Interviewer: How does a nanobody grip a site that mixes greasy helical surfaces with acidic and basic side chains? Our target is the endoribonuclease YbeY from unclassified Anaerolineae.

Target: MATVRRAVQAALEGAGKEHSGELTVLITDDAQVEELNRVYRGVAASTDVLAFGDSEETDSWVLSPEAVPYLGDIVISYPRAVEQAAAYGHPTEEELSILVVHGVLHLLGYDHEEVDDREAMWQVQSTALARLGIRWEP

Starting nanobody: QVQLQESGGGLVQAGGSLRLSCAASGSKTIFASMGWYRQAPGKQRELVAVIDRFGADYADSVKGRFTISRDNAKNTVYLQMDSLRPEDTAVYYCNARESYSSRVDYWGQGTQVTVSS

Co-folded model of the target and the binder:
């Protein structure tokens, strides 16, 4: 799990959001990813990584002063990551880093549907991955 | 030895459509990205569209008219070109890039697209 922790940190630092809040990364199997995707239908994340943002926590009746913002969840299938890493010809550890960084940026509000948004996201993603020694084209 | 083979070019009237295909052979892995560039006579080669696992990007001049897609199982990239204009006339080249770490580029020999008014 050191790989996942480093990738999360690199993404947060690359986006300038080191203290934005908490998030969870779940590394699991295809069955659990499929179940979570079905339950949460309409998830915007790619088929390789699911990212579930927190859009309604602010409607809580009472917020504790000690509350830390919750950014959301990232869910990755390990068998799928192994398969994709082999397909792209790089180590599984590198693939996990790419998927985690991509998922964190989605939780931070980046997206790649529009050209201007995509350019900004790719620049931050490239920067974050470079901190991990991974050259990724924006 | 990677080889890229373009097809689908030709002569078409303004307002018409063409679909370009580029099939890659000789690669053991899928490419990090595939794309299309074009070069009109006397001009420099320019990016038209590129696609990777996370999305596609287009030159401003073709946005809304051209659509790039890929089939990873076939190592093939497509360019659907709609609402063609005479200024789209060029040789279109397929490009493929190996994994992010290696960054090796491969190029096809090109296919001519001619749009008449």
């Amino acid at each position: 799990m050191a790989t996942v922790r480093r990738a999360v940190q690199a993404a947060l630092e690359g986006a300038g959001k080191e203290h934005s809040g908490e998030l969870t990364v779940l590394i699991t199997d295809d069955a659990q990813v499929e179940e979570l995707n079905r339950v949460y239908r309409g998830v915007a994340a790619s088929t390789d990584v699911l990212a579930f943002g927190d859009s309604e926590e602010t409607d809580s009746w009472v917020l504790s002063p000690e509350a830390v913002p919750y950014l959301g969840d990232i869910v990755i299938s390990y068998p799928r990551a192994v398969e994709q890493a082999a397909a792209y010809g790089h180590p599984t550890e590198e693939e996990l880093s790419i998927l985690v960084v991509h998922g964190v940026l989605h939780l931070l509000g980046y997206d790649h549907e529009e050209v201007d948004d995509r350019e900004a996201m790719w620049q931050v993603q490239s920067t974050a991955l470079a901190r991990l020694g991974i050259r990724w084209e924006p | 030895q990677v080889q890229l083979q373009e097809s689908g070019g030709g002569l078409v009237q303004a307002g018409g459509s063409l679909r370009l295909s580029c099939a890659a052979s000789g690669s053991k892995t899928i490419f990090a990205s595939m794309g299309w560039y074009r070069q009109a006579p006397g001009k420099q080669r320019e990016l038209v569209a590129v696609i990777d696992r996370f999305g596609a990007d287009y030159a401003d001049s073709v946005k809304g008219r051209f659509t790039i897609s890929r089939d990873n199982a076939k190592n093939t990239v497509y360019l659907q070109m709609d609402s063609l204009r005479p200024e789209d006339t060029a040789v279109y080249y397929c490009n493929a890039r190996e994994s992010y770490s290696s960054r090796v580029d491969y190029w096809g020999q090109g296919t001519q697209v001619t749009v008449s008014s």

Designer: All structures and outcomes here are computed, not measured. Numbering is sequential along each chain. The binder's CDR1 starts against target Ala87 and Tyr88, while its CDR2 residue Phe54 rests on target Ile98, His102, Trp122 and Trp136. Swaps are always in the binder, and each mutant is compared with the parent, the best design so far.

Interviewer: Take p.Arg53Gln/p.Asp57Ser, in CDR2. Arg53 forms salt bridges with target Asp48 and Glu95 and leans on Tyr88; Asp57 grazes target Val115. Which way does binding move?

Designer: Downward, in prediction, and no reliable pose emerges. Losing the salt bridges may contribute, but the swaps can't be separated.

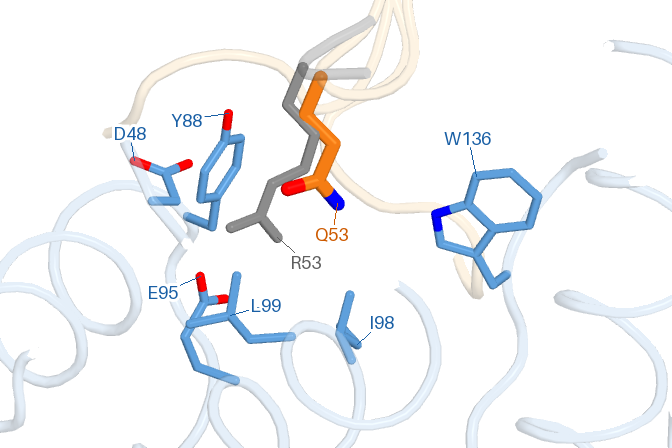
The p.Arg53Gln swap on the parent's pose near target Asp48, Tyr88 and Glu95, with the old side chain gray, the new orange and the target blue. In every panel, a dashed line is a polar contact in that particular model; the text follows the consensus of the predictions, so the two can differ.

Interviewer: In p.Arg53Gln/p.Arg97Asn, the same swap joins one at CDR3's Arg97, which brushes target Glu137. Stronger or weaker?

Designer: Predicted weaker, with no dependable pose. Shedding two positive charges near target acids may be costly.

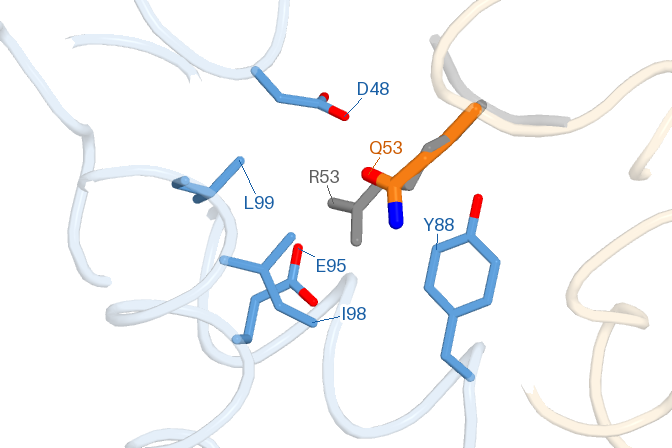
The p.Arg53Gln swap on the parent's pose, near target Asp48 and Glu95.

Interviewer: And p.Asp57Val/p.Arg97Asn, replacing those light contacts with target Val115 and Glu137? One word.

Designer: Improvement, as modelled, so this becomes the parent. Val57 settles against target Glu119 and Trp122, Asn97 still brushes Glu137, and binder Tyr100 gains a backbone hydrogen bond to target Arg135. An uncharged residue probably suits Glu119's neighborhood better than an acid, though neither swap is isolated.

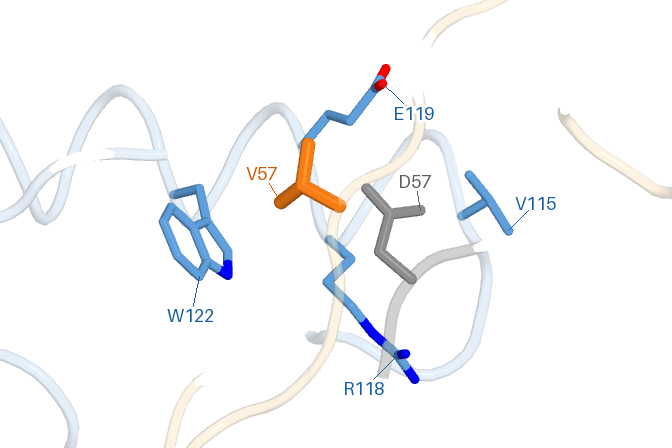
The p.Asp57Val swap beside target Val115, Glu119 and Trp122.

Interviewer: Next is p.Ser99Leu/p.Tyr100Ser, in CDR3. Ser99 skims target Gly89 and His90. Tyr100, besides its backbone bond, lies against target His90, Ile98, Ile134 and Trp136. Any direction?

Designer: No real change is predicted, so the parent stays. Ser100 loses steady contact, but Leu99 reaches target Trp136, and the shifted pose pairs binder Asp52 with target Arg118. These gains may offset the missing ring.

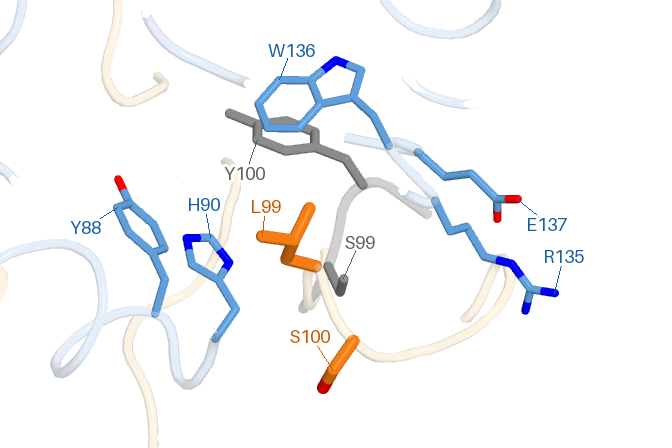
The p.Ser99Leu/p.Tyr100Ser swaps near target His90 and Trp136, with the parent laid onto the new pose.

Interviewer: Consider p.Thr29Ser/p.Val57Leu/p.Arg103Lys. Thr29 contacts target Tyr88 and Gly89, and Val57 contacts Glu119 and Trp122. Arg103 pairs with target Glu137 but sits against the like-charged Arg135. Stronger or weaker?

Designer: Neither; about equal in prediction, and the parent stands. Ser29 touches only lightly, Leu57 keeps valine's partners, and Lys103 stays against target Arg135 while hydrogen-bonding to Glu137's backbone. The chemistry probably changes too little to matter.

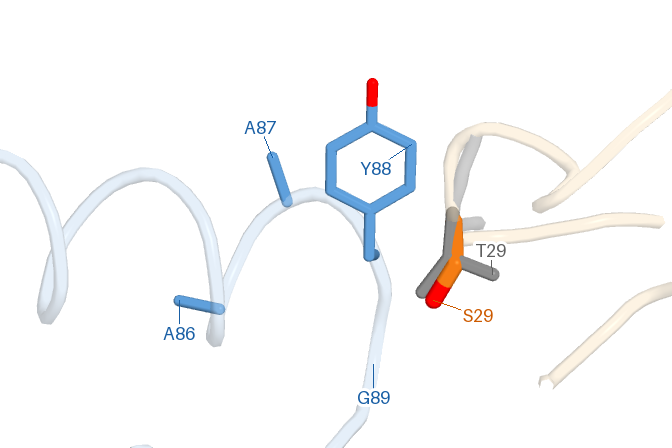
The p.Thr29Ser swap beside target Ala87, Tyr88 and Gly89.

Interviewer: What about p.Arg53Asp/p.Ser99Phe/p.Asp105Asn? Arg53 holds its two target acids, Ser99 skims target Gly89 and His90, and Asp105 has no lasting contact. In a word?

Designer: Decline, a large predicted one, without a credible pose. Asp53 would face target Asp48 and Glu95, so repulsion is plausible, though the other swaps may contribute.

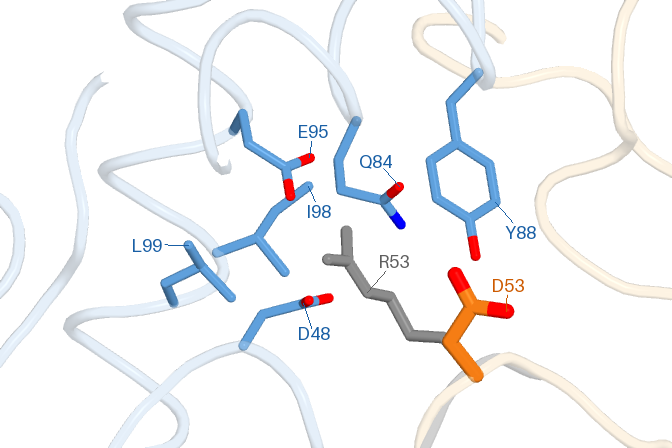
The p.Arg53Asp swap on the parent's pose, near target Asp48 and Glu95.

Interviewer: Now p.Val57Ser/p.Arg103Ser/p.Asp105Glu. Val57 rests on target Glu119 and Trp122, Arg103 meets Arg135 and Glu137, and Asp105 is free. Which direction?

Designer: Sharply upward, by prediction, giving a new parent. The pose shifts: Ser57 hydrogen-bonds to target His112's backbone and nestles against Val115 and Arg118. Binder Leu47 gains target Val115, binder Val50 moves from target Trp122 to Arg118, and binder Asp52 forms a salt bridge with that arginine. Binder Thr29 loses its packing, Ser103 just grazes target Arg135, and Glu105 stays free. A small polar residue at 57 and relief of repulsion at 103 may both help.

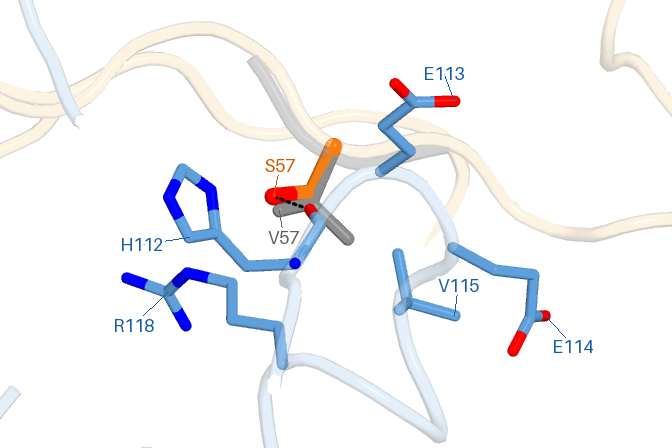
The p.Val57Ser swap near target His112, Val115 and Arg118, with the parent laid onto the new pose.

Interviewer: Then p.Phe54Leu/p.Tyr58Asn/p.Ser101Arg. Phe54 contacts target Ser46, Ile98, His102, Trp122 and Trp136. Tyr58 pairs backbone to backbone with target Glu113 and Val115, and Ser101's backbone bonds to target Arg135. Stronger or weaker?

Designer: Predicted much weaker, with no trustworthy pose. Leucine may underfill the aromatic pocket, and Arg101 may repel target Arg135; the blame can't be divided.

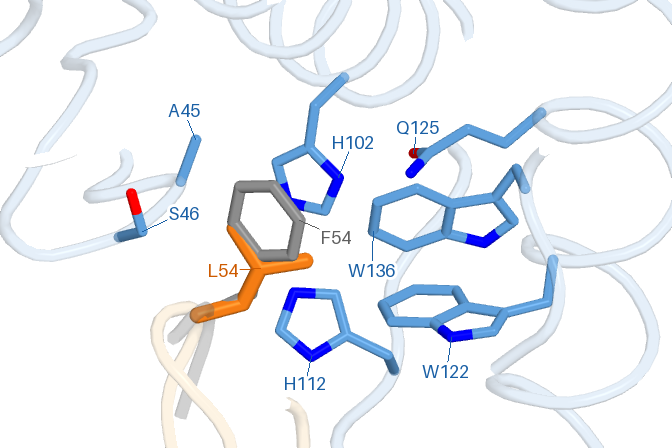
The p.Phe54Leu swap on the parent's pose, among target His102, Trp122 and Trp136.

Interviewer: In p.Lys28Thr/p.Arg53Gln, CDR1's Lys28 has no stable partner, while Arg53 still binds target Asp48 and Glu95. One word?

Designer: Decline, steep in the prediction, and no pose is convincing. The lost salt bridges are the visible suspect, but another positive charge goes too.

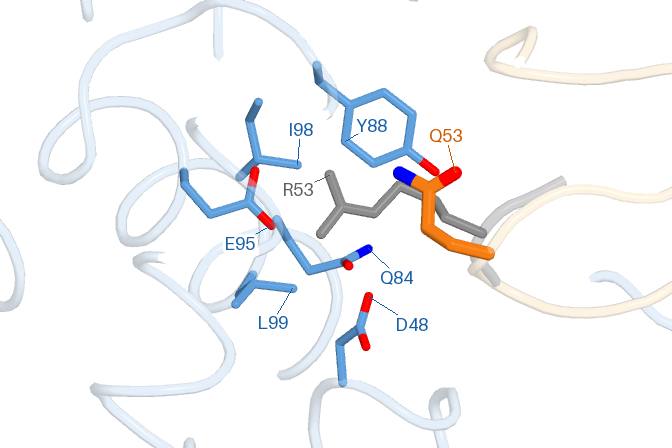
The p.Arg53Gln swap on the parent's pose, near target Asp48, Tyr88 and Glu95.

Interviewer: And p.Arg53Gln/p.Ser99Gly, with Arg53 on those acids and Ser99 now clear of the target? Which way?

Designer: Far downward, as computed, with the pose unresolved. Glycine may loosen CDR3 while the salt bridges disappear.

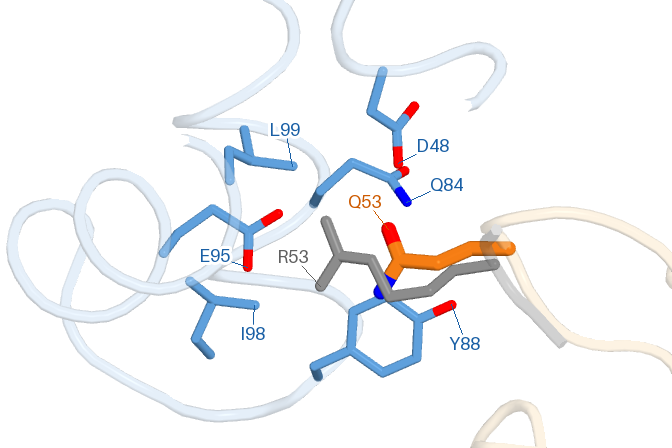
The p.Arg53Gln swap on the parent's pose, beside target Asp48 and Glu95.

Interviewer: Take p.Arg53Asn/p.Glu98Gly/p.Ser99Gly. Of these, only Arg53 steadily touches the target, at Asp48, Glu95 and Tyr88. Stronger or weaker?

Designer: Much weaker, in prediction, with no settled pose. Asparagine may be too short to reach the acids, and adjacent glycines could make CDR3 floppy.

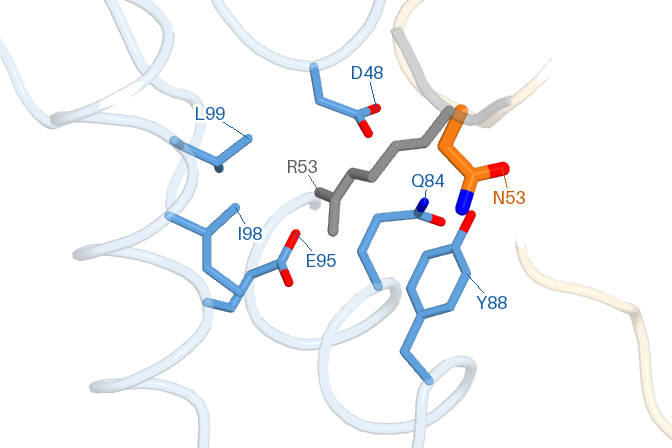
The p.Arg53Asn swap on the parent's pose, near target Asp48 and Glu95.

Interviewer: With p.Phe31Leu/p.Arg53Gln/p.Ala59Ser, Arg53 has those same partners, Phe31 grazes target Tyr88, and Ala59 grazes Val115. In a word?

Designer: Decline, and the predicted drop is large. No reliable pose appears; perhaps nothing compensates for the arginine.

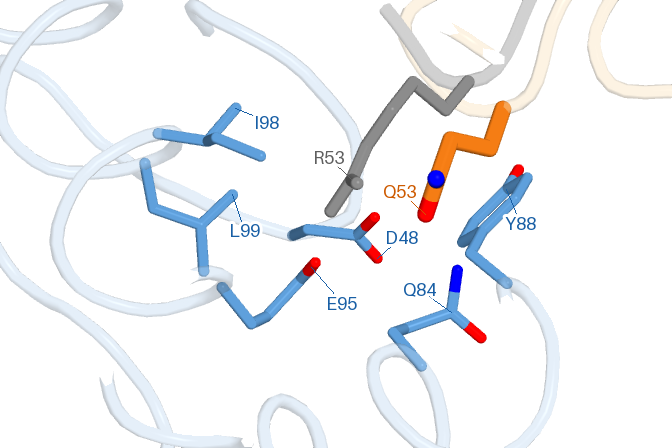
The p.Arg53Gln swap on the parent's pose, near target Gln84, Tyr88 and Glu95.

Interviewer: How about p.Arg53Pro/p.Asn97Arg? Arg53 bridges the target acids, and Asn97 has no steady partner. Up or down?

Designer: Strongly downward, the prediction says, without a firm pose. Proline cannot donate a hydrogen bond and may distort CDR2, though Arg97's share is unknown.

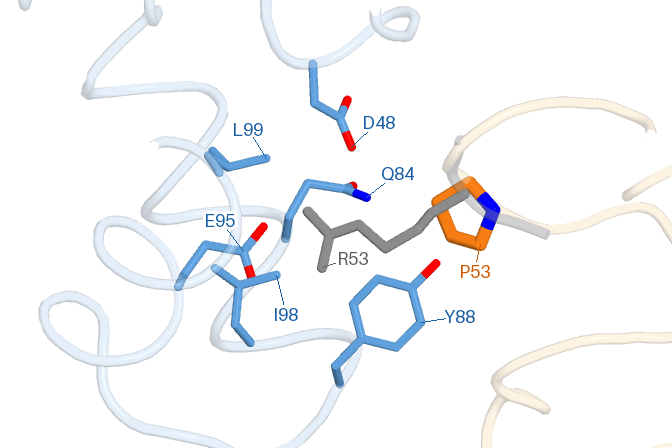
The p.Arg53Pro swap on the parent's pose, near target Asp48, Tyr88 and Glu95.

Interviewer: Now p.Arg53Gln/p.Glu98Gly. Arg53 meets target Asp48, Glu95 and Tyr88, while Glu98 makes no lasting contact. Stronger or weaker?

Designer: Predicted stronger, and it becomes the parent. Gln53 keeps target Tyr88 and hydrogen-bonds to Glu95. Binder Asp52 gains a hydrogen bond to target Trp122, and binder Asn97 and Tyr100 reach target Pro138. So the arginine's salt bridges are dispensable here. Gly98 has no steady contact, but may let CDR3 settle differently; the contacts don't explain why glutamine fares well only in this company.

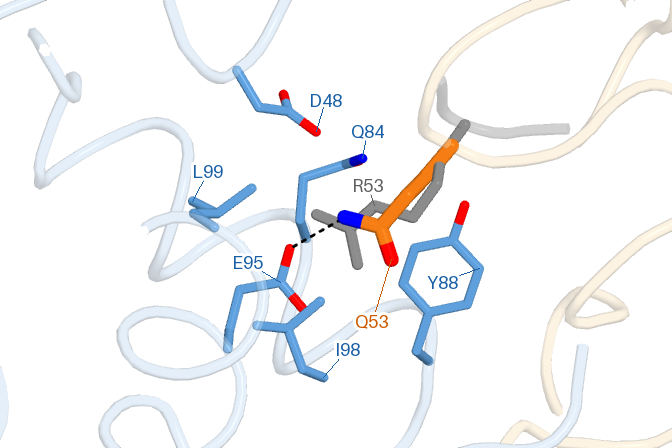
The p.Arg53Gln swap beside target Asp48, Tyr88 and Glu95.

Interviewer: For p.Phe31Leu/p.Val104Thr, Phe31 brushes target Tyr88 and Val104 sits off the interface. The consequence?

Designer: None to speak of is predicted, so the parent remains. Leu31 still brushes target Tyr88 and Thr104 stays clear. Binder Ser33 and Asp60 gain contacts with target Pro138 and Glu114, respectively, without evident benefit. Both swapped positions seem peripheral.

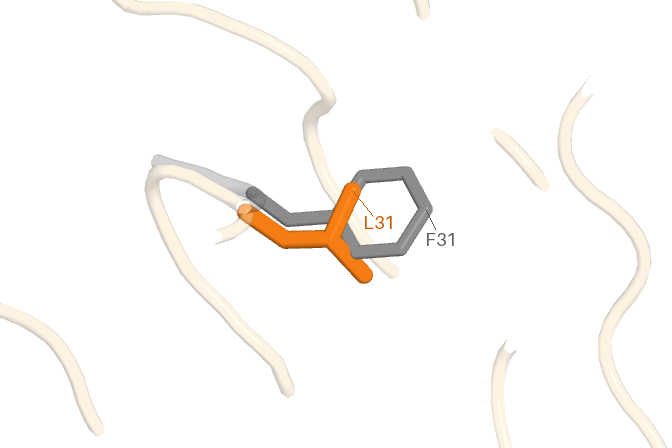
The p.Phe31Leu swap, with no target residue close enough to be drawn.

Interviewer: Take p.Ser33Gly/p.Asp52Asn. Ser33 skims target Arg118 and Pro138; Asp52 salt-bridges to Arg118 and hydrogen-bonds to Trp122. Which direction?

Designer: Steeply downward, as modelled, with no dependable pose. Asparagine keeps the shape but drops the charge, suggesting that the salt bridge matters, although Gly33 may also unsettle CDR1.

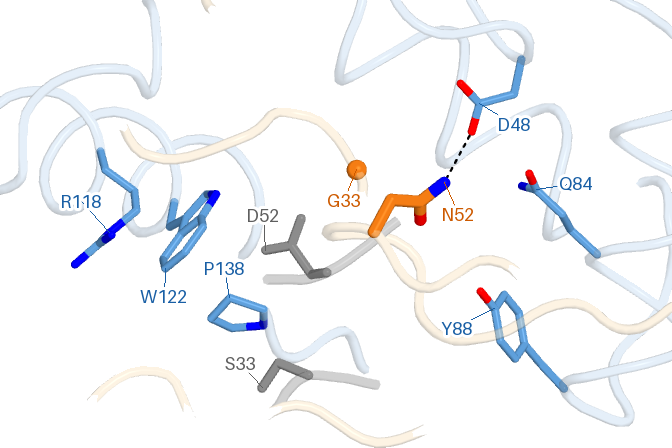
The p.Ser33Gly/p.Asp52Asn swaps near target Arg118, Trp122 and Pro138.

Interviewer: Which design comes out best?

Designer: The one carrying p.Arg53Gln/p.Asp57Ser/p.Arg97Asn/p.Glu98Gly/p.Arg103Ser/p.Asp105Glu. Its interface is confidently modelled, and its predicted binding far exceeds the start's.

Final nanobody: QVQLQESGGGLVQAGGSLRLSCAASGSKTIFASMGWYRQAPGKQRELVAVIDQFGASYADSVKGRFTISRDNAKNTVYLQMDSLRPEDTAVYYCNANGSYSSSVEYWGQGTQVTVSS

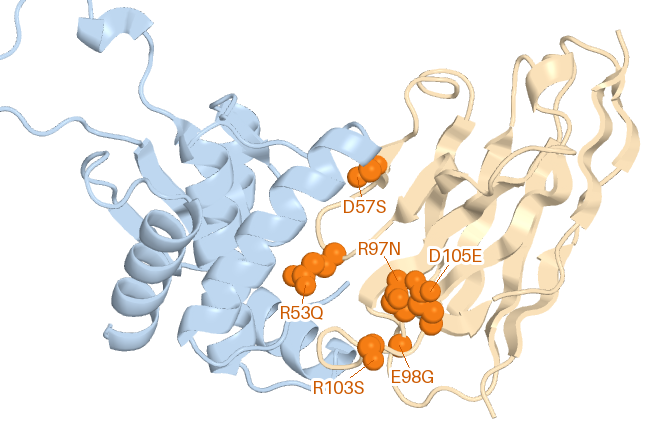
The final complex, with the target pale blue, the binder pale orange and the changed side chains as orange spheres.

Interviewer: What does this target want from a binder?

Designer: The predictions favor an interface centered on CDR2: an acid at 52 for target Arg118, an aromatic at 54 among target Ile98, His102, Trp122 and Trp136, and a small polar residue at 57 for target His112's backbone. Position 53 needs a long hydrogen-bond donor toward target Glu95, either arginine or, alongside binder Gly98, glutamine.

Around that core, binder Ile30 holds target Ala87 and Tyr88, binder Tyr58 pairs with the backbone of target Glu113 and Val115, and framework Lys63 meets target Glu113 and Glu114. Binder Tyr100 covers target Trp136 and Pro138, though it proves replaceable alongside Leu99 in an earlier parent.

The predictions discourage aspartate, asparagine or proline at 53, neutralizing 52, shrinking 54, and positive charge beside target Arg135. Each of those warnings rests on combined swaps, so none is a verdict on a single residue.